# Nanobody substitutions against a DUF2924 domain

The nanobody covers a patch of helix, strand and loop, rich in tryptophan and arginine, on a DUF2924 domain-containing protein from Alphaproteobacteria. All structures and effects on binding described here are computed, and none is measured.

Target sequence: MRADRDRPITGTRLLREWQGVEQVVTVTADGFEWQGRPYKSLSAIARAITGTRWNGWVFFGLRNHRGRT

Starting nanobody (VHH): QVQLQESGGGLVQPGGSLRLSCAASGSISEFGSLGWYRQAPGKQRELVAAIDNGGYTLYADSVKGRFTISRDNAKNTVYLQMNSLKPEDTAVYYCTAGDKDDDDVYWGQGTQVTVSS

Residues are numbered sequentially along each chain, without an antibody numbering scheme. Substitutions are always in the binder. Each mutant is made from and compared with the baseline, the best design up to that point.

1. In CDR3, aspartate 101 to leucine and aspartate 104 to asparagine leave predicted affinity about the same. Position 101 stays at the fringe, near target Arg47 and Arg53. Asn104 keeps the backbone hydrogen bond to target Asn55 but, being neutral, loses the salt bridge to target Arg68, at no evident net cost. The baseline stays.

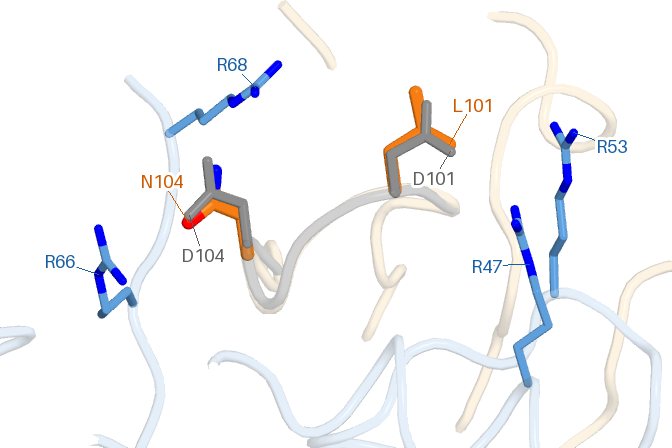
Aspartate 104 to asparagine and aspartate 101 to leucine near target Arg47, Arg53 and Arg68, with old side chains gray, new ones orange and target residues blue. Here and below, any dashes link polar atoms that lie close in one sampled model; the text goes by what most predictions agree on, which may be fewer bonds.

2. Serine 33 to phenylalanine in CDR1, with aspartate 99 to glutamate in CDR3, is expected to hurt. Baseline Ser33 lies against target Trp54, Asn55 and Val58 and hydrogen-bonds to the Asn55 backbone, which Phe cannot do with its side chain. The mutant cannot be placed reliably, so crowding by the ring is only a guess. Neither substitution is kept.

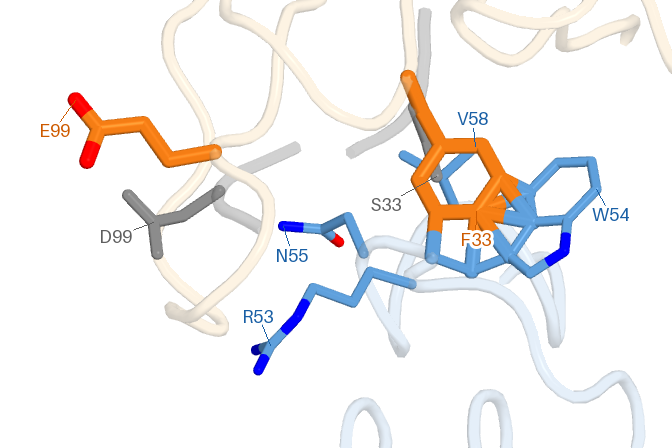
Serine 33 to phenylalanine and aspartate 99 to glutamate, with target Trp54, Asn55 and Val58.

3. Aspartate 102 to glutamate in CDR3 makes little difference to the modelled interface. Both residues bond to target Ser43 and Asn55 through their own backbone, which may explain why an extra methylene is tolerated. Asp102 remains.

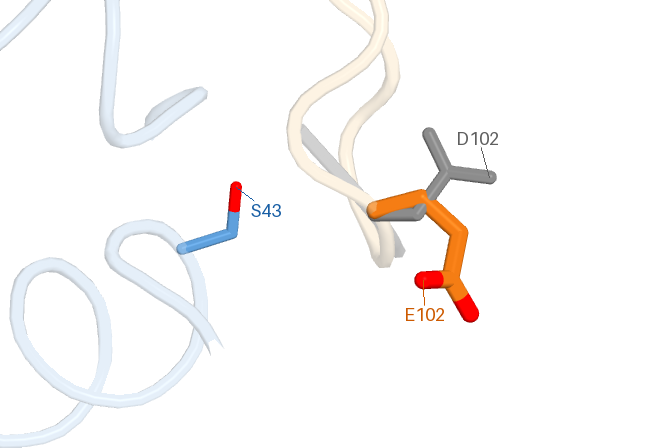
Aspartate 102 to glutamate beside target Ser43.

4. With aspartate 52 to asparagine and tyrosine 56 to glutamine, both in CDR2, predicted affinity increases. Asn52 keeps the hydrogen bond to target Thr52 and the packing on Trp54, and trades a bond to Trp54 for one to the Arg53 backbone. Tyr56 rested only on target Trp18, whereas Gln56 also packs against and bonds to Thr52 and Trp54. Amides both donate and accept hydrogen bonds, which plausibly suits this site. The pair becomes the baseline.

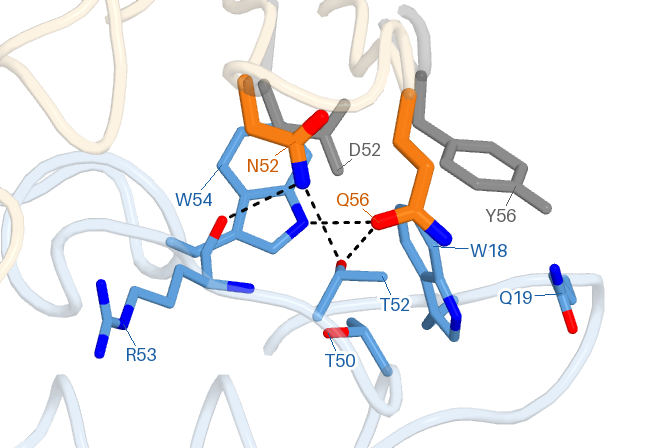
Tyrosine 56 to glutamine and aspartate 52 to asparagine, with target Trp18, Thr52, Arg53 and Trp54.

5. The modelled interface improves with glycine 54 to alanine in CDR2 and aspartate 99 to glycine in CDR3. Ala54 sets a methyl group on target Thr52, where glycine made no lasting contact. Gly99 retains the backbone bond to target Asn55, which needs no side chain. Their contributions cannot be separated, and both are carried forward.

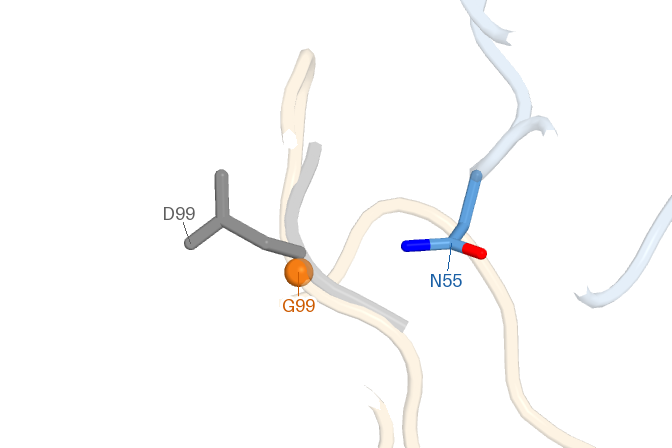
Aspartate 99 to glycine beside target Asn55.

6. Alanine 54 to isoleucine in CDR2 is expected to hurt. Ile54 still touches target Thr52, but binder Gln56 loses its hydrogen bond and packing with target Trp54. The branched side chain probably disturbs its neighbour, so Ala54 stays.

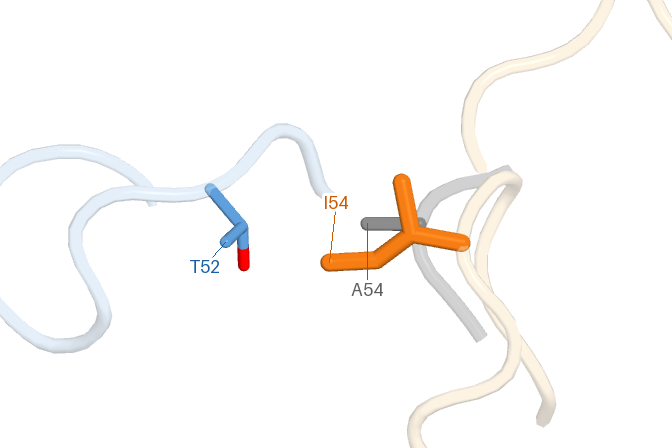
Alanine 54 to isoleucine beside target Thr52.

7. Predicted affinity decreases with asparagine 52 to serine in CDR2. Ser52 still lies on target Trp54 but bonds to neither Thr52 nor the Arg53 backbone. It seems too short to reach these partners, and Asn52 is retained.

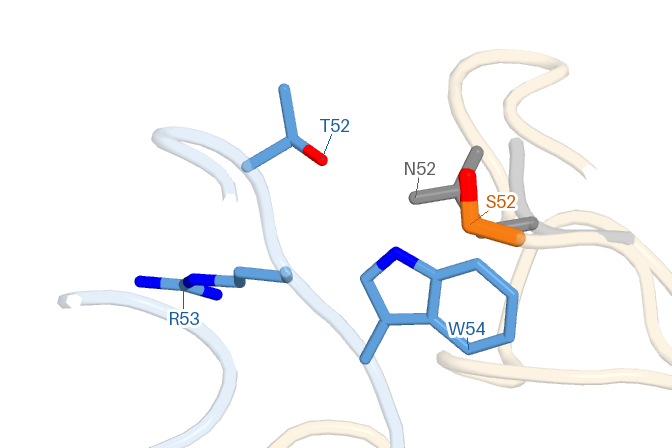
Asparagine 52 to serine, with target Thr52, Arg53 and Trp54.

8. Threonine 57 to asparagine in CDR2, with glycine 98 to arginine and aspartate 102 to leucine in CDR3, makes the modelled interface deteriorate sharply. Position 57 remains peripheral. Arg98 presses on target Asn55 and Val58, which glycine only grazed, and Leu102 adds packing on target Arg53 through Asn55. The binder shifts, and its Ser33 and Tyr37 lose their bonds to the backbone of target Asn55 and Leu62. The added bulk may displace these anchors. The baseline is unchanged.

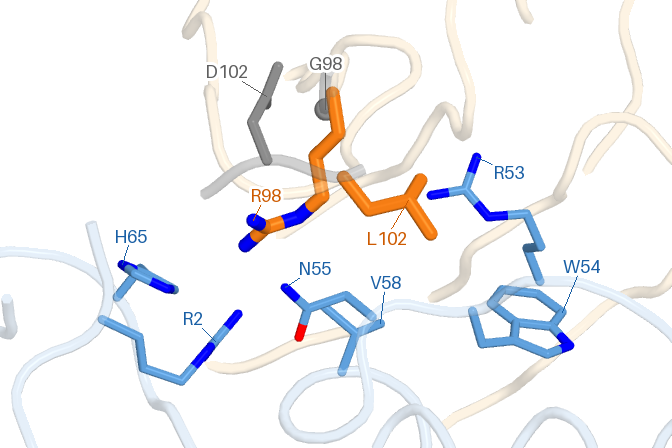
Aspartate 102 to leucine and glycine 98 to arginine near target Arg53, Trp54, Asn55 and Val58, with the old binder superposed on the new pose.

9. Asparagine 52 to phenylalanine in CDR2 and glycine 99 to leucine in CDR3 are together expected to hurt badly. No dependable binding mode emerges. Phe lacks the amide that bonded to target Thr52 and Arg53, and Leu adds bulk beside target Asn55, so either could be responsible. Both are dropped.

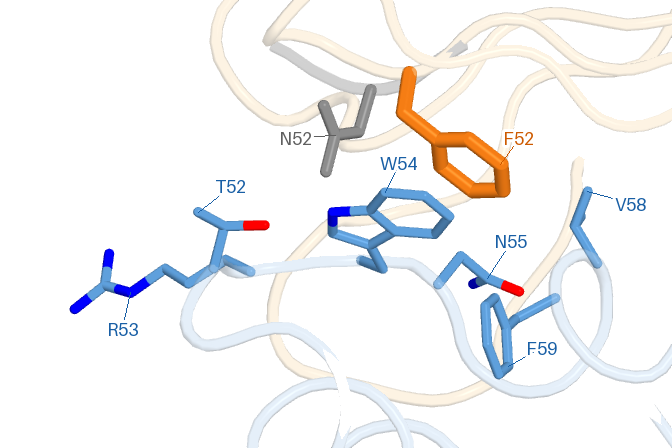
Asparagine 52 to phenylalanine, with target Thr52, Arg53 and Trp54.

10. Valine 105 to isoleucine in CDR3 increases predicted affinity. In the current baseline Val105 rests on target His65, while Ile105 packs against target Trp57, where the extra carbon may give a better hydrophobic fit. Elsewhere, binder framework Lys64 gains a salt bridge to target Glu17. This mutant is the new baseline.

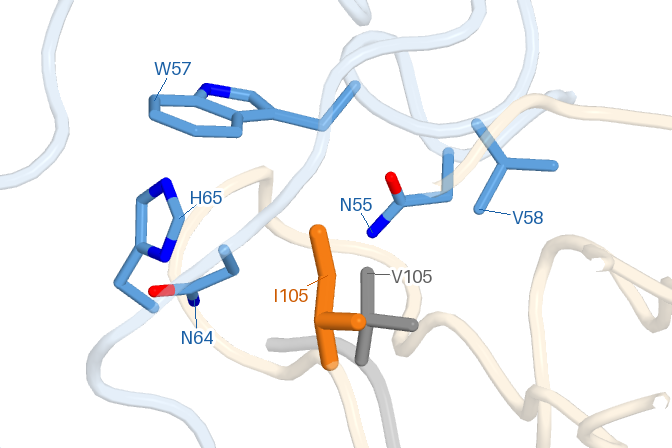
Valine 105 to isoleucine, with target Trp57, Val58, Asn64 and His65.

11. Glycine 32 to alanine in CDR1 leaves the modelled interface roughly as good as before. The methyl turns glancing contact with target Arg53, Trp54 and Asn55 into packing, and CDR3 gains contacts with target Ser41 and Ser43. These additions bring no clear benefit, and Gly32 stays.

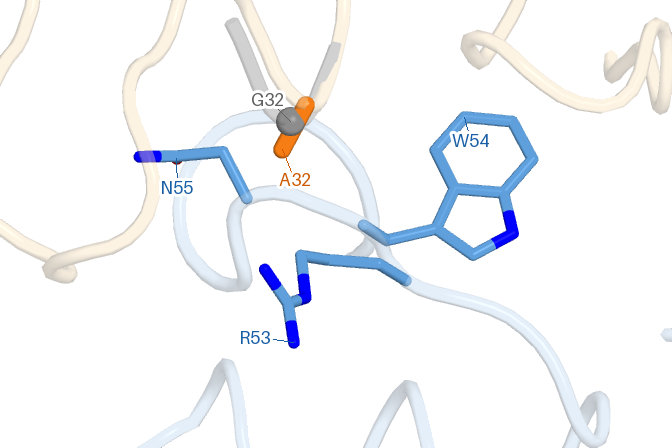
Glycine 32 to alanine beside target Arg53, Trp54 and Asn55.

12. Predicted affinity decreases steeply with glycine 32 to tyrosine in CDR1 and asparagine 52 to histidine in CDR2. Tyr32 packs on target Arg53 and Trp54. His52 keeps the bond to the target Arg53 backbone but loses the one to Thr52. Binder Ser33 also lets go of target Asn55 and Val58, and binder Ala54 of Thr52, suggesting that the rings crowd their neighbours. The mutant is set aside.

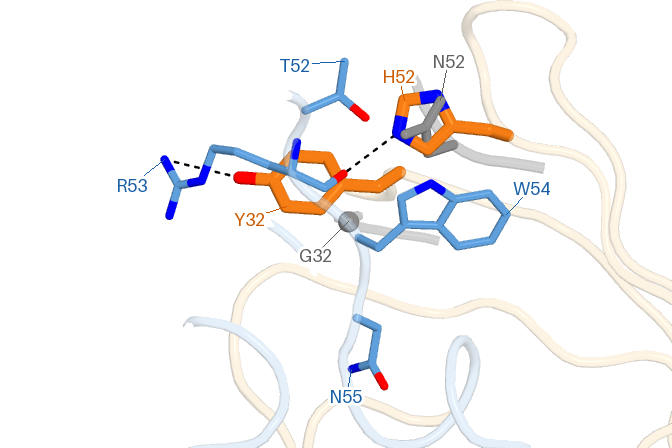
Asparagine 52 to histidine and glycine 32 to tyrosine, with target Thr52 through Asn55.

13. In CDR3, glycine 99 to tyrosine, aspartate 101 to tyrosine and tyrosine 106 to glutamate are expected to hurt greatly. Tyr99 keeps the backbone bond to target Asn55, while Tyr101 exchanges its own for packing on target Arg53. Glu106 loses a marginal contact with target Arg68. Binder Asp103 gains bonds to target Leu42 and Ser43, so the contacts do not readily explain so large a drop. None is kept.

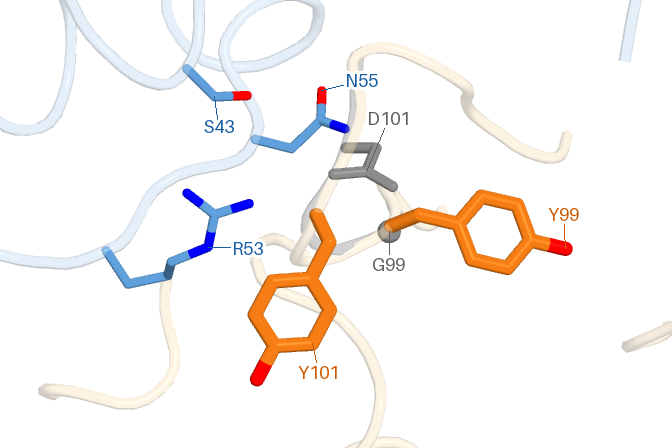
Aspartate 101 to tyrosine and glycine 99 to tyrosine, with target Ser43, Arg53 and Asn55.

14. Phenylalanine 31 to tyrosine in CDR1, leucine 58 to isoleucine in CDR2 and aspartate 104 to alanine in CDR3 improve the modelled interface. Position 31 stays clear of the target, and Ile58 covers the same target Arg16, Trp18, Trp54 and Phe59 as leucine. Ala104 packs on target His65, where the baseline's Asp104 only skimmed the surface. Binder Lys100 also no longer sits close to the like charge of target Arg53. The credit cannot be divided, and all three enter the baseline.

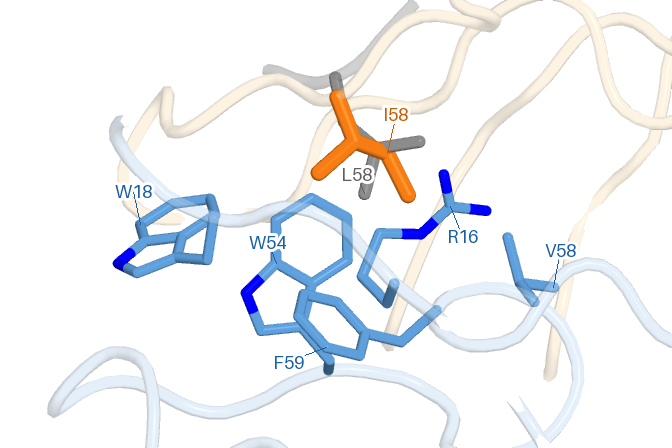
Leucine 58 to isoleucine, with target Arg16, Trp18, Trp54 and Phe59.

15. With isoleucine 58 to aspartate in CDR2 and aspartate 102 to isoleucine in CDR3, predicted affinity decreases markedly. The complex has no trustworthy pose. Asp58 would bring a charge to a largely aromatic patch, and Ile102 cannot make the side-chain bonds that Asp102 now forms with target Ser43. Either mismatch could matter, and the baseline stands.

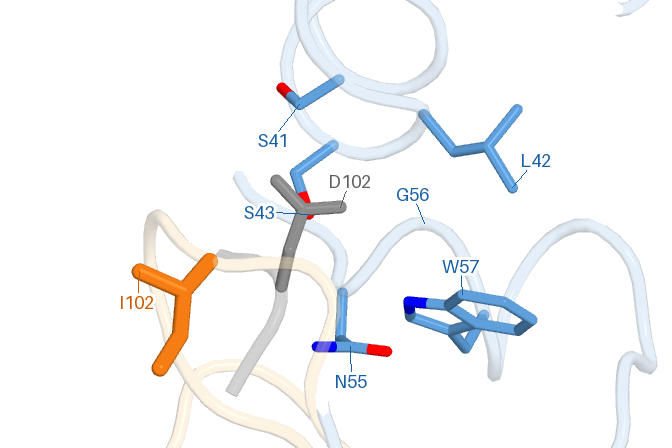
Aspartate 102 to isoleucine, with target Ser43, Asn55 and Trp57.

16. The modelled interface deteriorates with glycine 99 to aspartate and alanine 104 to leucine in CDR3. Both new residues bond through their backbone to target Asn55, but position 104 leaves target His65. Binder Asp101 loses its bonds to target Asn55 and Gly56, and binder Asp102 its bond to the Ser43 backbone. The larger side chains appear to rearrange the loop, and contacts gained elsewhere do not compensate. Both are discarded.

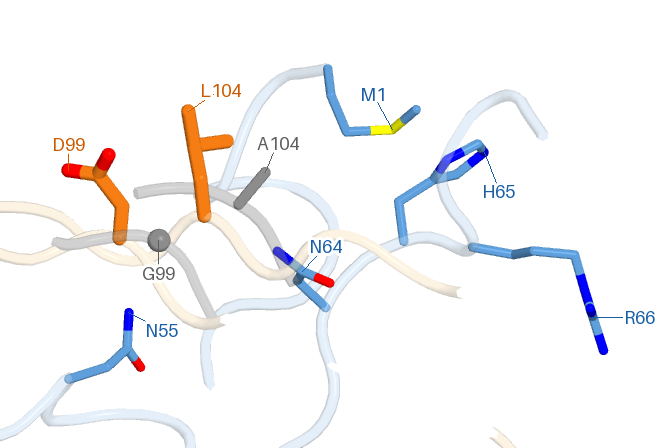
Alanine 104 to leucine and glycine 99 to aspartate, with target Asn55, Asn64 and His65.

17. Isoleucine 51 to leucine and tyrosine 59 to leucine, both in CDR2, are expected to hurt. Position 51 still only brushes target Trp54, and position 59 loses a faint contact with target Arg16. Binder Asp102 even gains contacts with target Ser41 and Leu42. The interface offers little explanation, though these residues may support the shape of CDR2. The baseline stays.

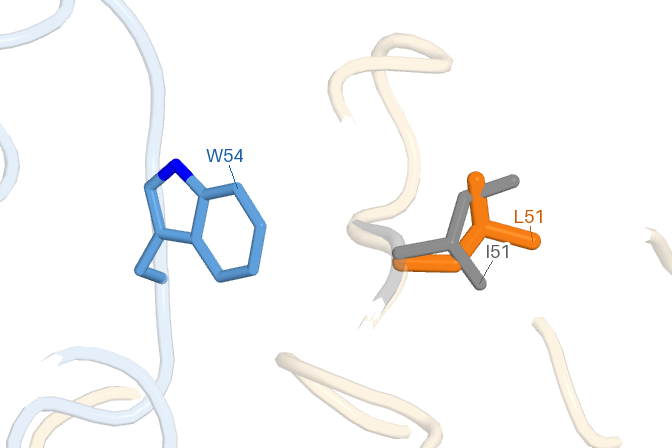
Isoleucine 51 to leucine near target Trp54.

18. Asparagine 52 to tyrosine and tyrosine 59 to threonine in CDR2 cause a large decrease in predicted affinity. The binder's placement becomes uncertain. A ring at 52 probably fits poorly where the amide bonded to target Thr52 and Arg53, although losing binder Tyr59 may contribute. Neither is adopted.

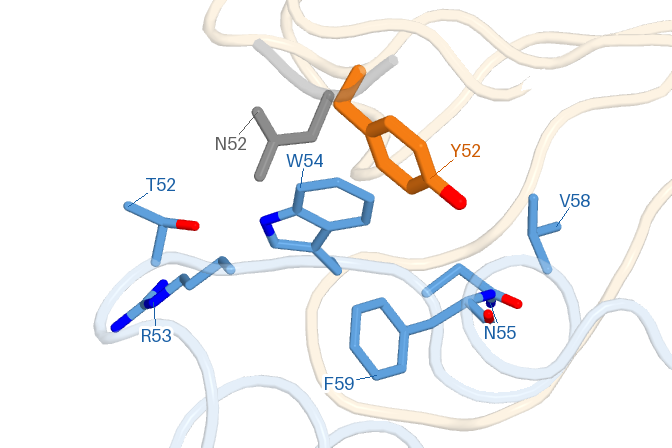
Asparagine 52 to tyrosine, with target Thr52, Arg53 and Trp54.

19. The modelled interface deteriorates severely with isoleucine 58 to tyrosine in CDR2 and aspartate 101 to glutamate in CDR3. No convincing pose is found. Tyr58 may be too large for the space by target Trp18, Trp54 and Phe59, or Glu101 may unsettle the backbone that bonds to target Asn55 and Gly56. The baseline is retained.

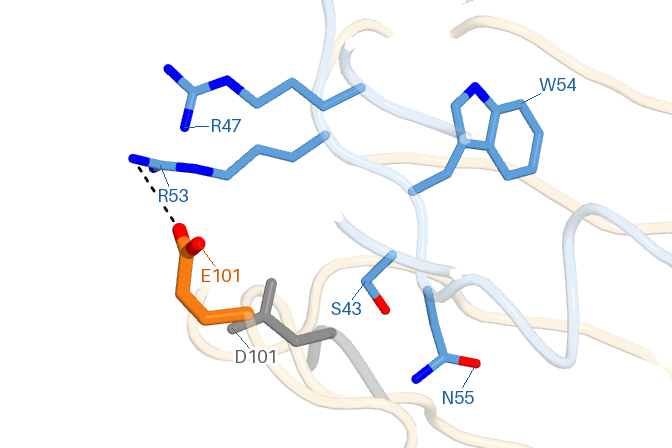
Aspartate 101 to glutamate, with target Ser43, Arg53 and Asn55.

The best design overall is mutant 14, whose predicted affinity is far above that of the start and whose interface is modelled with confidence. It differs from the starting nanobody in Tyr31, Asn52, Ala54, Gln56, Ile58, Gly99, Ala104 and Ile105.

Final nanobody: QVQLQESGGGLVQPGGSLRLSCAASGSISEYGSLGWYRQAPGKQRELVAAINNAGQTIYADSVKGRFTISRDNAKNTVYLQMNSLKPEDTAVYYCTAGGKDDDAIYWGQGTQVTVSS

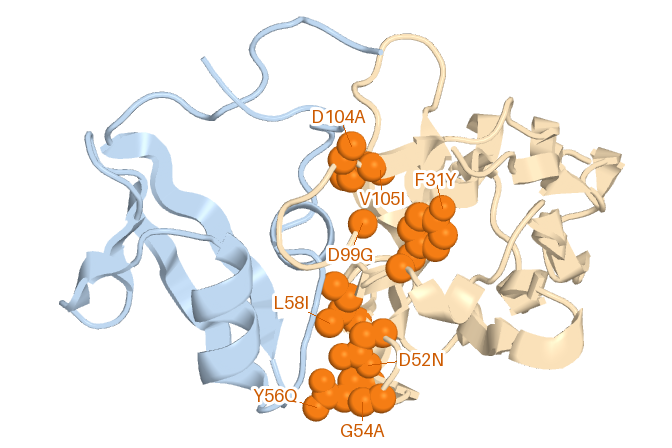
The final complex, with the target pale blue, the binder pale orange and side chains that differ from the start as orange spheres.

## What the target wants from a binder

The predictions favor a compact, hydrogen-bonding CDR2 against target Thr52 through Trp54. Asparagine at binder position 52 does better than serine, glutamine at 56 adds a network of bonds, and alanine at 54 does better than isoleucine. An aliphatic residue at binder position 58 suits the patch of target Trp18, Trp54 and Phe59.

Around target Asn55, the models favor small side chains and backbone hydrogen bonds, supplied by binder Ser33, Gly99, Asp101 and Asp103. Binder Asp102 holds target Ser43, Ala104 rests on target His65, and hydrophobic Ile105 lies against target Val58 and Asn64 in the final model. From the framework, Tyr37 bonds to the backbone of target Leu62, and Lys64 pairs with target Glu17.

The predictions argue against rings at binder positions 32, 33 and 52, bulk at 98 and 99, and a charge or ring at 58, although each was tried only alongside other substitutions. Extra packing appears to be worth little when it displaces the hydrogen bonds already in place.